The target is a secretion system C-terminal sorting domain-containing protein from Prolixibacteraceae.

Target sequence: MHEKGISLNWSGTVTGINPEITRSNAIVVYPNPGNGIFTVLGANIISLKVTNLSGKVICTSQTPVFDLSNQPIGIYFVSVKTDRTTVVRKIILN

Starting nanobody, numbered sequentially along the chain: QVQLQESGGGLVQAGGSLRLSCAKSGRTSNIDVMGWFRQAPGKEREFVAAIDWDGGSANYADSVKGRFTILRDKGMNTAYLQMNSLEPEDTAVYYCAAVEGDDDYGGPKIFWGQGTQVTVSS

The two are predicted to dock like this:
């Protein structure tokens, strides 16, 4: 069970915990799992940063497409910077 | 959940133009992004274009920049792909995609249309 973020309702009143449905992270990486080229879909994407499990930066991009075909198979993390926030997605290269 | 209906594919001469449409229906209020992918025979499905549904900002694959334009009509719940200066290498099945935002418990999801064939003759 994940904690939910706080959001404003129509009145702008915030009580600290928001039971309402929120939509904050429509960021998808496709395909996942993938074998080479990945695409990030999402609103207002500024940049991407891809790291491996040890935190080493593998690549950065200002376009929604990146290529890991020359990298070892395994788990990578995509940090997606938008105009409002940064979202991290786990992807699998296989 | 959301349903996607594609149309507008067909056969076109090199240098020509074609416009694809993708209408969304069903559960559409959580769709934040629509886009187009394509798949040529023997190749992986590749990104073509995407548009932010509310703000209208667009992103394109390098291979189509300057030739293709993604558009949306919010009132019609429809995304379009205007394809100009078509080349034989653009021949593929084109798939509409929609990204549904996180609804608290399910996380973001991507949905696909059935695909529409575009064939560019030399």
């Amino acid at each position: 069970m994940h904690e939910k973020g706080i959001s404003l309702n129509w009145s702008g009143t915030v009580t600290g915990i928001n039971p309402e449905i929120t939509r904050s992270n429509a960021i998808v990486v496709y395909p996942n799992p993938g074998n080479g080229i990945f695409t990030v879909l999402g609103a207002n994407i500024i940049s991407l940063k891809v790291t491996n499990l040890s935190g080493k930066v593998i690549c950065t991009s200002q376009t929604p497409v990146f290529d890991l075909s020359n990298q070892p198979i395994g788990i990578y993390f995509v940090s997606v910077k938008t105009d409002r926030t940064t979202v991290v997605r786990k992807i699998i290269l296989n | 959940q959301v349903q996607l209906q594609e149309s507008g594919g067909g056969l076109v001469q090199a240098g020509g133009s074609l416009r694809l449409s993708c209408a969304k229906s069903g559960r559409t209020s959580n769709i934040d992004v629509m886009g187009w992918f394509r798949q040529a025979p023997g190749k992986e499905r590749e990104f073509v274009a995407a548009i932010d549904w509310d703000g209208g900002s667009a992103n394109y694959a390098d291979s189509v920049k300057g030739r293709f334009t993604i558009l949306r009509d919010k009132g019609m719940n429809t995304a379009y792909l205007q394809m100009n200066s078509l080349e034989p290498e653009d021949t593929a099945v084109y798939y509409c995609a929609a990204v549904e935002g996180d609804d608290d418990y399910g996380g973001p999801k991507i949905f696909w249309g059935q695909g529409t064939q575009v064939t560019v003759s030399s």

All structures and binding outcomes here are computed predictions of the interface, not measurements.

## Two leucines in CDR2

The binder's D52 and S57 hydrogen-bond to target N44, and D52 also contacts target A43. Would D52→L + S57→L bind less well than the starting design, our baseline?

Yes, it is predicted to bind less well, with no reliable pose. Leucine side chains cannot hydrogen-bond, which probably leaves N44 without its partners.

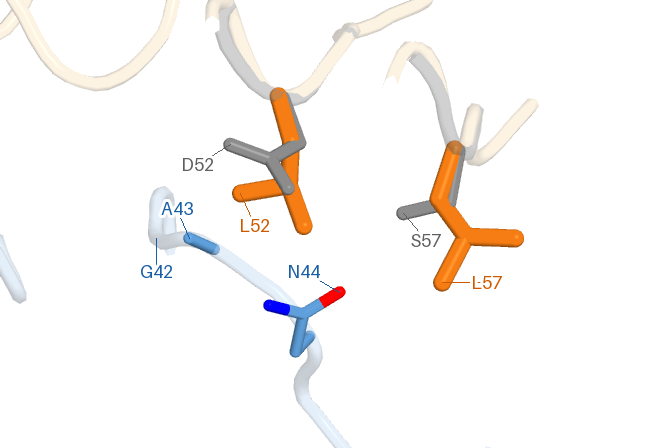
D52→L + S57→L superposed on the baseline near target G42, A43 and N44, with old side chains gray, new ones orange and target residues blue. The close-ups each come from a single predicted structure, whose polar contacts are dashed; the description keeps to bonds found in a majority of the models.

## Three aspartates

D32 in CDR1 forms a salt bridge with target R23 and touches A26, while CDR3's D102 and D103 graze target T22. Is the binder worse after D32→L + D102→N + D103→R?

Yes, predicted binding is worse, and its placement is uncertain. Removing three negative charges and adding a positive one may suit the R23 region poorly.

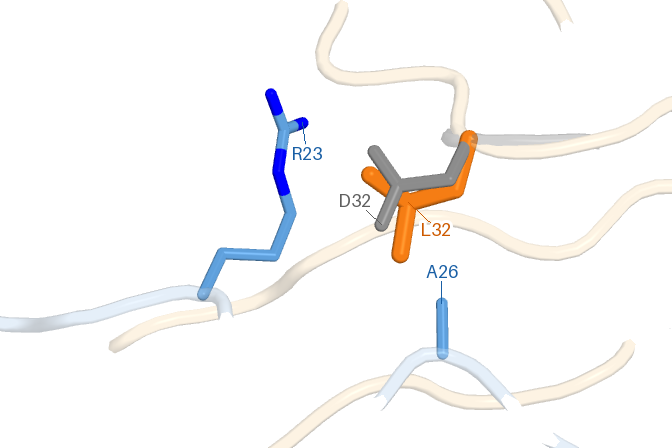
D32→L superposed on the baseline beside target R23 and A26.

## One substitution in each CDR

V33 rests against target G42 and A43, S57 bonds to target N44, and CDR3's P108 meets target V28. How does V33→I + S57→A + P108→D fare?

It fares worse in the prediction, without a clear binding mode. A charge beside nonpolar V28 could be costly, as could the lost serine hydroxyl.

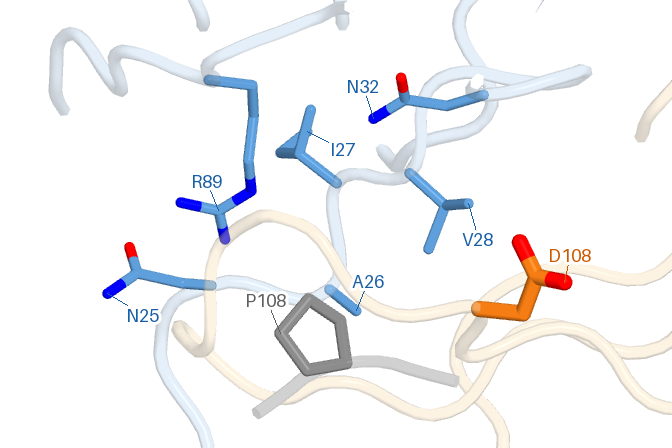
P108→D superposed on the baseline near target A26, I27 and V28.

## Positions 32 and 108

D32 pairs with target R23, and P108 lies against target V28. Which binds more tightly, D32→N + P108→L or the baseline?

The baseline is expected to; the mutant cannot be placed dependably. Asparagine gives up the salt bridge and leucine gives up proline's backbone restraint, and either might matter.

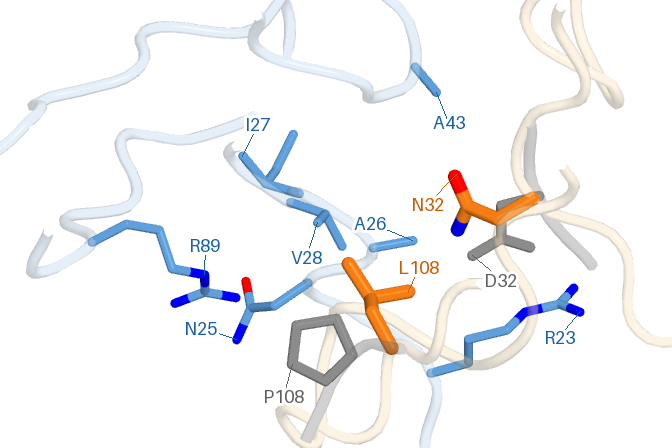
P108→L + D32→N superposed on the baseline near target R23, A26 and V28.

## Positions 54, 99 and 104

CDR2's D54 grazes target R23, CDR3's V99 contacts target A26 and L41, and D104 has no lasting partner. Would D54→Y + V99→K + D104→L bind less well?

Yes, less well by prediction, with the pose unresolved. One plausible cause is the lysine's charge in a nonpolar contact.

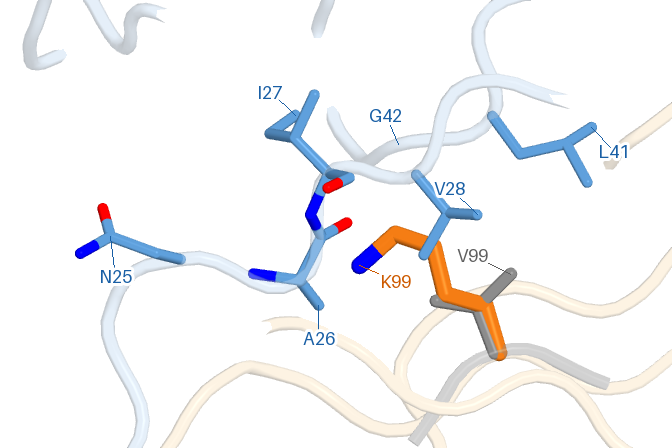
V99→K superposed on the baseline near target A26, V28 and L41.

## Nonpolar side chains in CDR3

P108 and I110 share target V28, and I110 also reaches L41. Is the binder worse after P108→L + I110→V?

Yes, it is modelled as worse, and no convincing pose emerges. Both positions stay nonpolar, so shape or loop stiffness probably matters too.

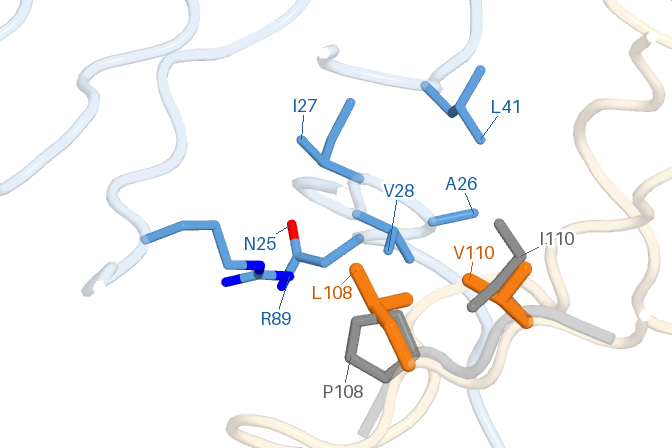
P108→L + I110→V superposed on the baseline near target V28 and L41.

## Two aromatic rings

D54 sits at the fringe of target R23, and P108 touches target V28. How does D54→Y + P108→W fare?

It is predicted to fare worse, with uncertain docking. Tryptophan may be too bulky for proline's place, though the tyrosine could also contribute.

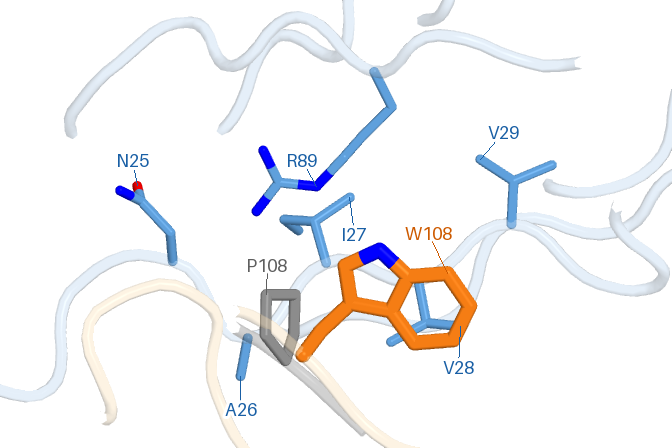
P108→W superposed on the baseline near target A26, I27 and V28.

## Positions 30 and 110

CDR1's N30 has no consistent target contact, while I110 meets target V28 and L41. Which binds more tightly, N30→D + I110→L or the baseline?

The mutant, by a large predicted margin, and it becomes the baseline. L110 keeps both contacts and adds target Y30, suggesting that leucine's branching suits this strand surface. The binder's D30 makes no regular contact, though its contribution is not isolated. D52 now bonds to the backbone of target N44, replacing the earlier bonds from D52 and S57.

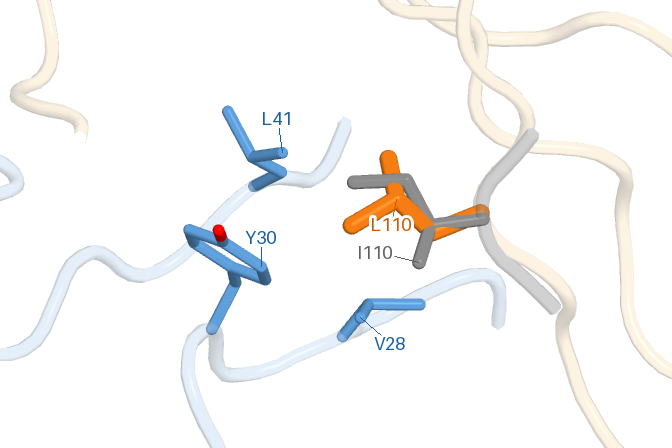
I110→L beside target V28, Y30 and L41.

## Hydroxyls in CDR1, an acid in CDR3

D32 pairs with target R23, V33 lies against target G42 and A43, and G107 has no stable partner. Would D32→S + V33→T + G107→E bind less well?

No, it is predicted to bind better, and all three substitutions carry forward. T33 hydrogen-bonds to the backbone of G42 and A43, a likely benefit of putting a hydroxyl on a valine-sized side chain. S32 gives up the salt bridge and only skims target A26 and A43, while E107 stays clear of the target.

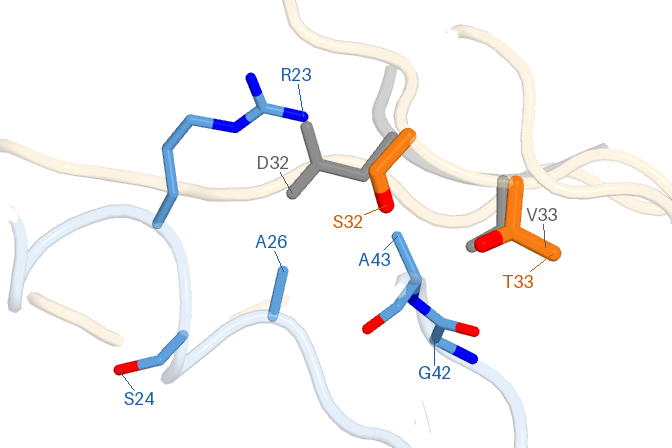
D32→S + V33→T near target R23, A26, G42 and A43.

## Greasier side chains in CDR1 and CDR2

S32 skims target A26, T33 bonds to the target backbone, and D54 now has a salt bridge with target R23. Is the binder worse after S32→I + T33→I + D54→Y?

Yes, far worse in the prediction. I32 meets A26, I33 meets G42 and A43, and Y54 leans on R23, while V99 moves from target A26 to V28. This packing apparently cannot replace the hydrogen bonds and salt bridge.

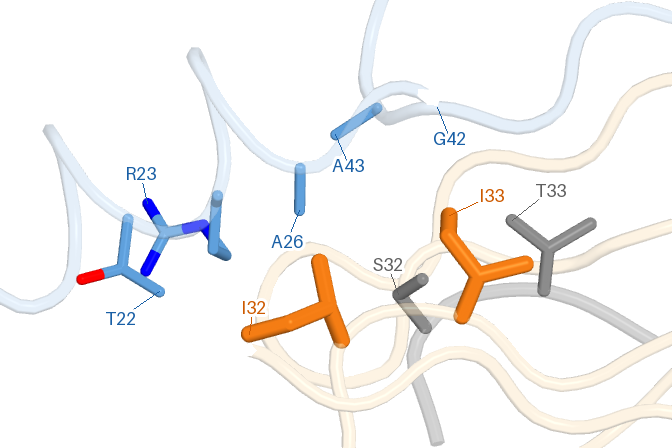
S32→I + T33→I near target R23, A26, G42 and A43.

## Positions 52, 106 and 110

D52 bonds to target N44's backbone, CDR3's G106 has no persistent contact, and L110 covers target V28, Y30 and L41. How does D52→R + G106→S + L110→D fare?

It is predicted to fare far worse, with no trustworthy pose. Aspartate is probably unwelcome on that hydrophobic patch, and arginine cannot accept a hydrogen bond as D52 can.

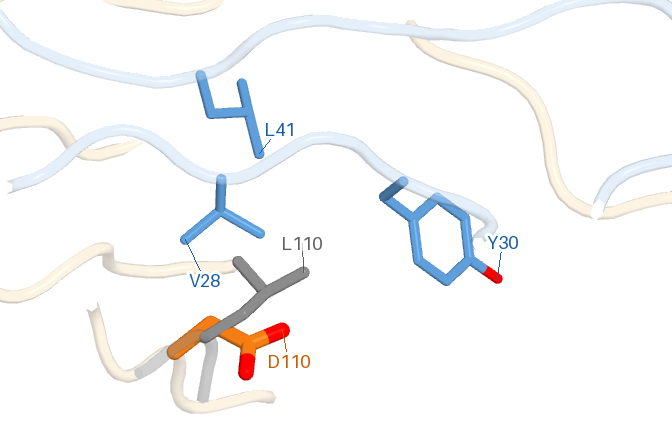
L110→D superposed on the baseline beside target V28, Y30 and L41.

## Positions 52, 99 and 108

D52 contacts target A43 and N44, V99 contacts target A26 and L41, and P108 spans target A26 to V28. Which binds more tightly, D52→E + V99→T + P108→R or the baseline?

The baseline, by a wide computed margin; the mutant's position is unclear. Two nonpolar contacts turn polar, and glutamate may be too long for the N44 bond.

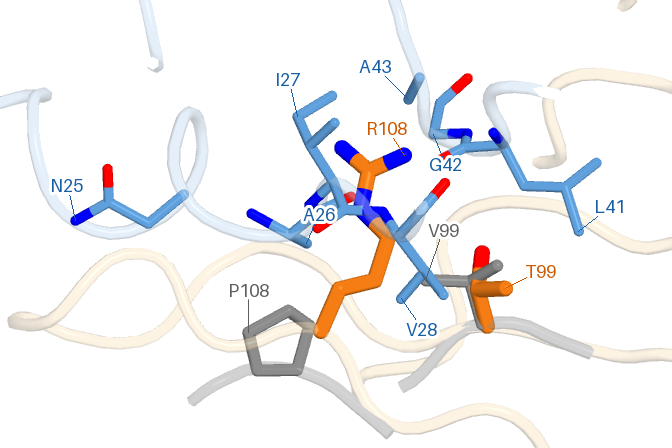
P108→R + V99→T superposed on the baseline near target A26, V28 and L41.

## Larger side chains in CDR3

V99 fits against target A26 and L41, while G106 makes no regular contact. Would V99→F + G106→R bind less well?

Yes, much less well by prediction, without a settled pose. Phenylalanine may crowd the site, or the loop may need glycine's flexibility.

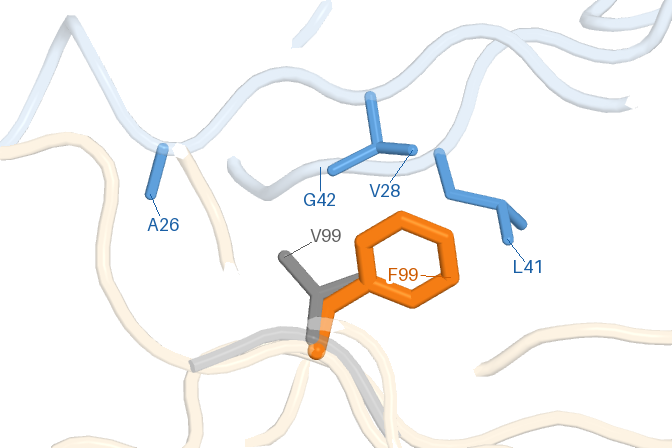
V99→F superposed on the baseline near target A26, V28 and L41.

## Rings at three positions

D54 pairs with target R23, G106 has no fixed partner, and L110 meets target V28, Y30 and L41. Is the binder worse after D54→W + G106→H + L110→Y?

Yes, predicted binding is far worse and the docking unreliable. Tryptophan cannot keep the salt bridge, and tyrosine may overfill leucine's space.

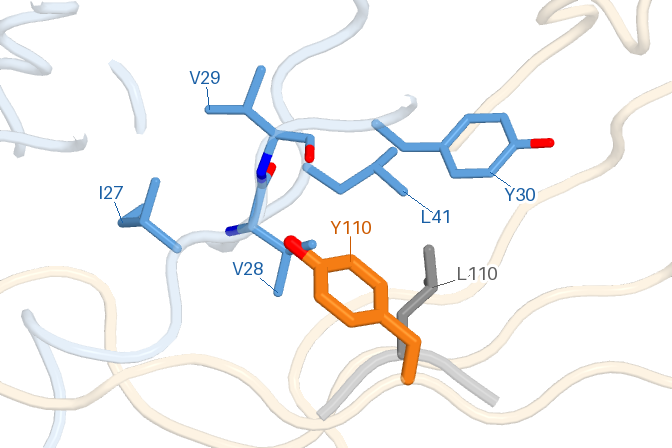
L110→Y superposed on the baseline near target V28, Y30 and L41.

## Rearranging acidic residues

D52 bonds to target N44, while P108 and L110 flank target V28. How does D52→I + P108→D + L110→D fare?

It fares far worse in the model, which cannot place it reliably. The chemistry looks inverted, with a nonpolar group at a hydrogen-bonding site and two charges on hydrophobic surface.

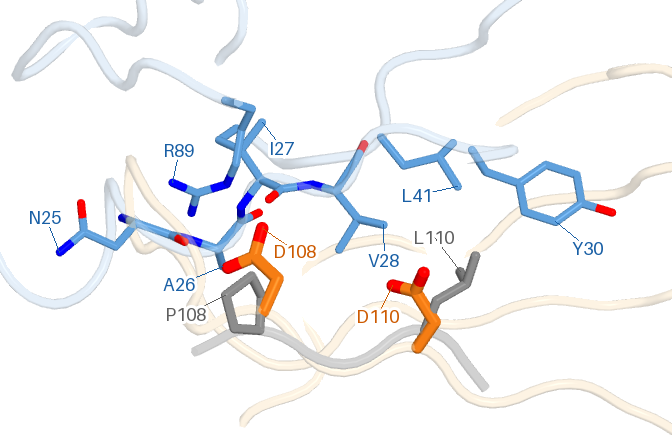
P108→D + L110→D superposed on the baseline near target V28, Y30 and L41.

## Positions 32, 59 and 106

S32 lightly touches target A26 and A43, CDR2's N59 contacts target P64, and G106 lacks a regular partner. Which binds more tightly, S32→D + N59→P + G106→R or the baseline?

The baseline is predicted to, by far. D32 regains its salt bridge with target R23, but D54 loses its own, so the acids may compete. P59 still meets P64 and R106 finds no partner, though either could strain its loop.

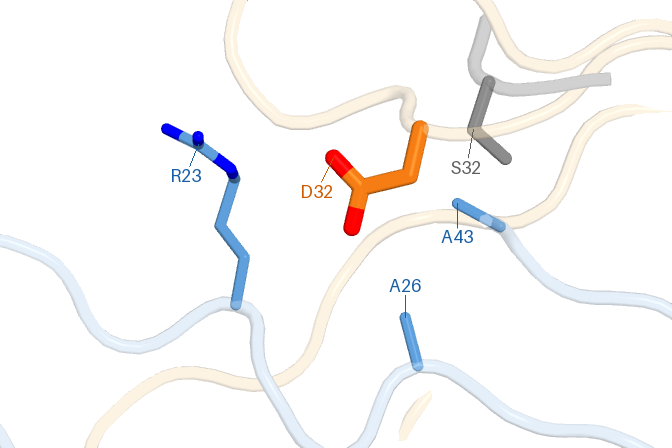
S32→D near target R23, A26 and A43.

## Positions 32, 103 and 108

S32 brushes target A26, D103 has no lasting contact, and P108 lies along target A26 to V28. Would S32→F + D103→Q + P108→L bind less well?

Yes, it is expected to bind far less well. The binder repositions, with all three new residues reaching target I21 and D52 pairing with target R23. However, T33 loses its contact with target G42 and its bond to A43, and V99 leaves A26, losses that may outweigh the gains.

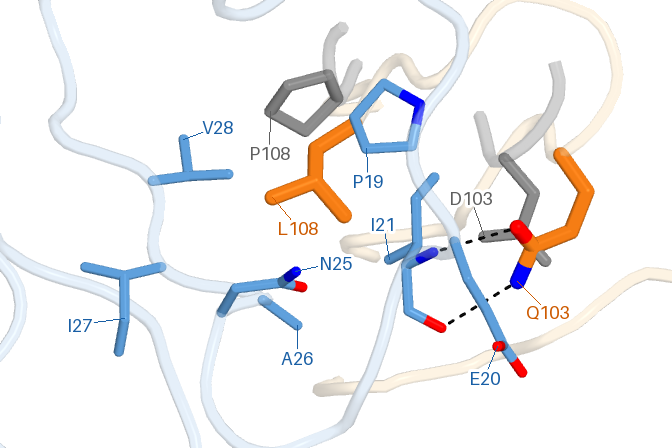
P108→L + D103→Q near target I21, A26 and V28, with the baseline binder superposed on the new pose.

## Positions 106 and 110

G106 has no consistent partner, and L110 contacts target V28, Y30 and L41. Is the binder worse after G106→S + L110→I?

Yes, it is computed to be far worse. I110 touches the same residues and S106 grazes target N25, so the contacts do not explain the drop. Leucine's exact shape or glycine's backbone freedom may be responsible.

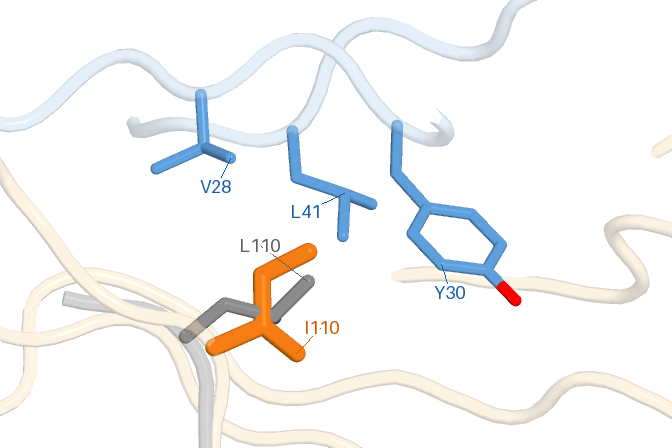
L110→I beside target V28, Y30 and L41.

## Two added methyl groups

S32 and CDR3's G101 both just reach target A26. How does S32→T + G101→A fare?

It is predicted to fare better, and both substitutions are kept. The binder settles differently, with T32 and A101 against target R23 and framework R45 meeting target Y30. The small additions probably cradle the arginine while leaving its salt bridge with D54 intact.

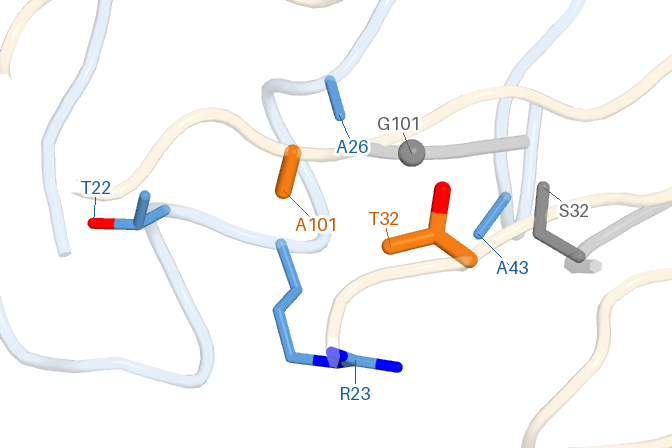
S32→T + G101→A near target T22, R23, A26 and A43.

## What does this target want from a binder?

The best design overall carries N30→D + D32→T + V33→T + G101→A + G107→E + I110→L. It is predicted to bind far better than the start, with a confidently modelled interface.

Final sequence: QVQLQESGGGLVQAGGSLRLSCAKSGRTSDITTMGWFRQAPGKEREFVAAIDWDGGSANYADSVKGRFTILRDKGMNTAYLQMNSLEPEDTAVYYCAAVEADDDYGEPKLFWGQGTQVTVSS

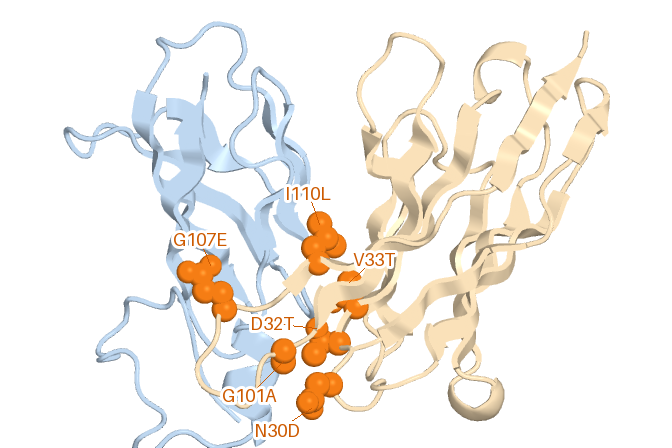
The final complex, with the target pale blue, the binder pale orange and side chains that differ from the start as orange spheres.

The predictions favor nonpolar cover for the target's strands. Framework F37 and F47 share target T39 and L41, with F37 and W112 meeting target Y30 and F47 reaching P64 and V65. CDR3 extends this surface with compact V99, P108 and L110 over target A26, V28, Y30 and L41.

At the target's A43 and N44 loop, they favor short polar side chains, T33 and D52, that hydrogen-bond to its backbone. Around target R23, they favor a salt bridge from D54, small neutral residues at 32 and 101, and backbone hydrogen bonds from the binder's S29 and I31.

They disfavor charges or large rings at binder positions 99, 108 and 110, and greasy replacements for T33, D52 or D54. Every mutant that replaces P108 or G106 is also predicted to bind worse. Since all substitutions come in combinations, these preferences remain inferences about individual positions.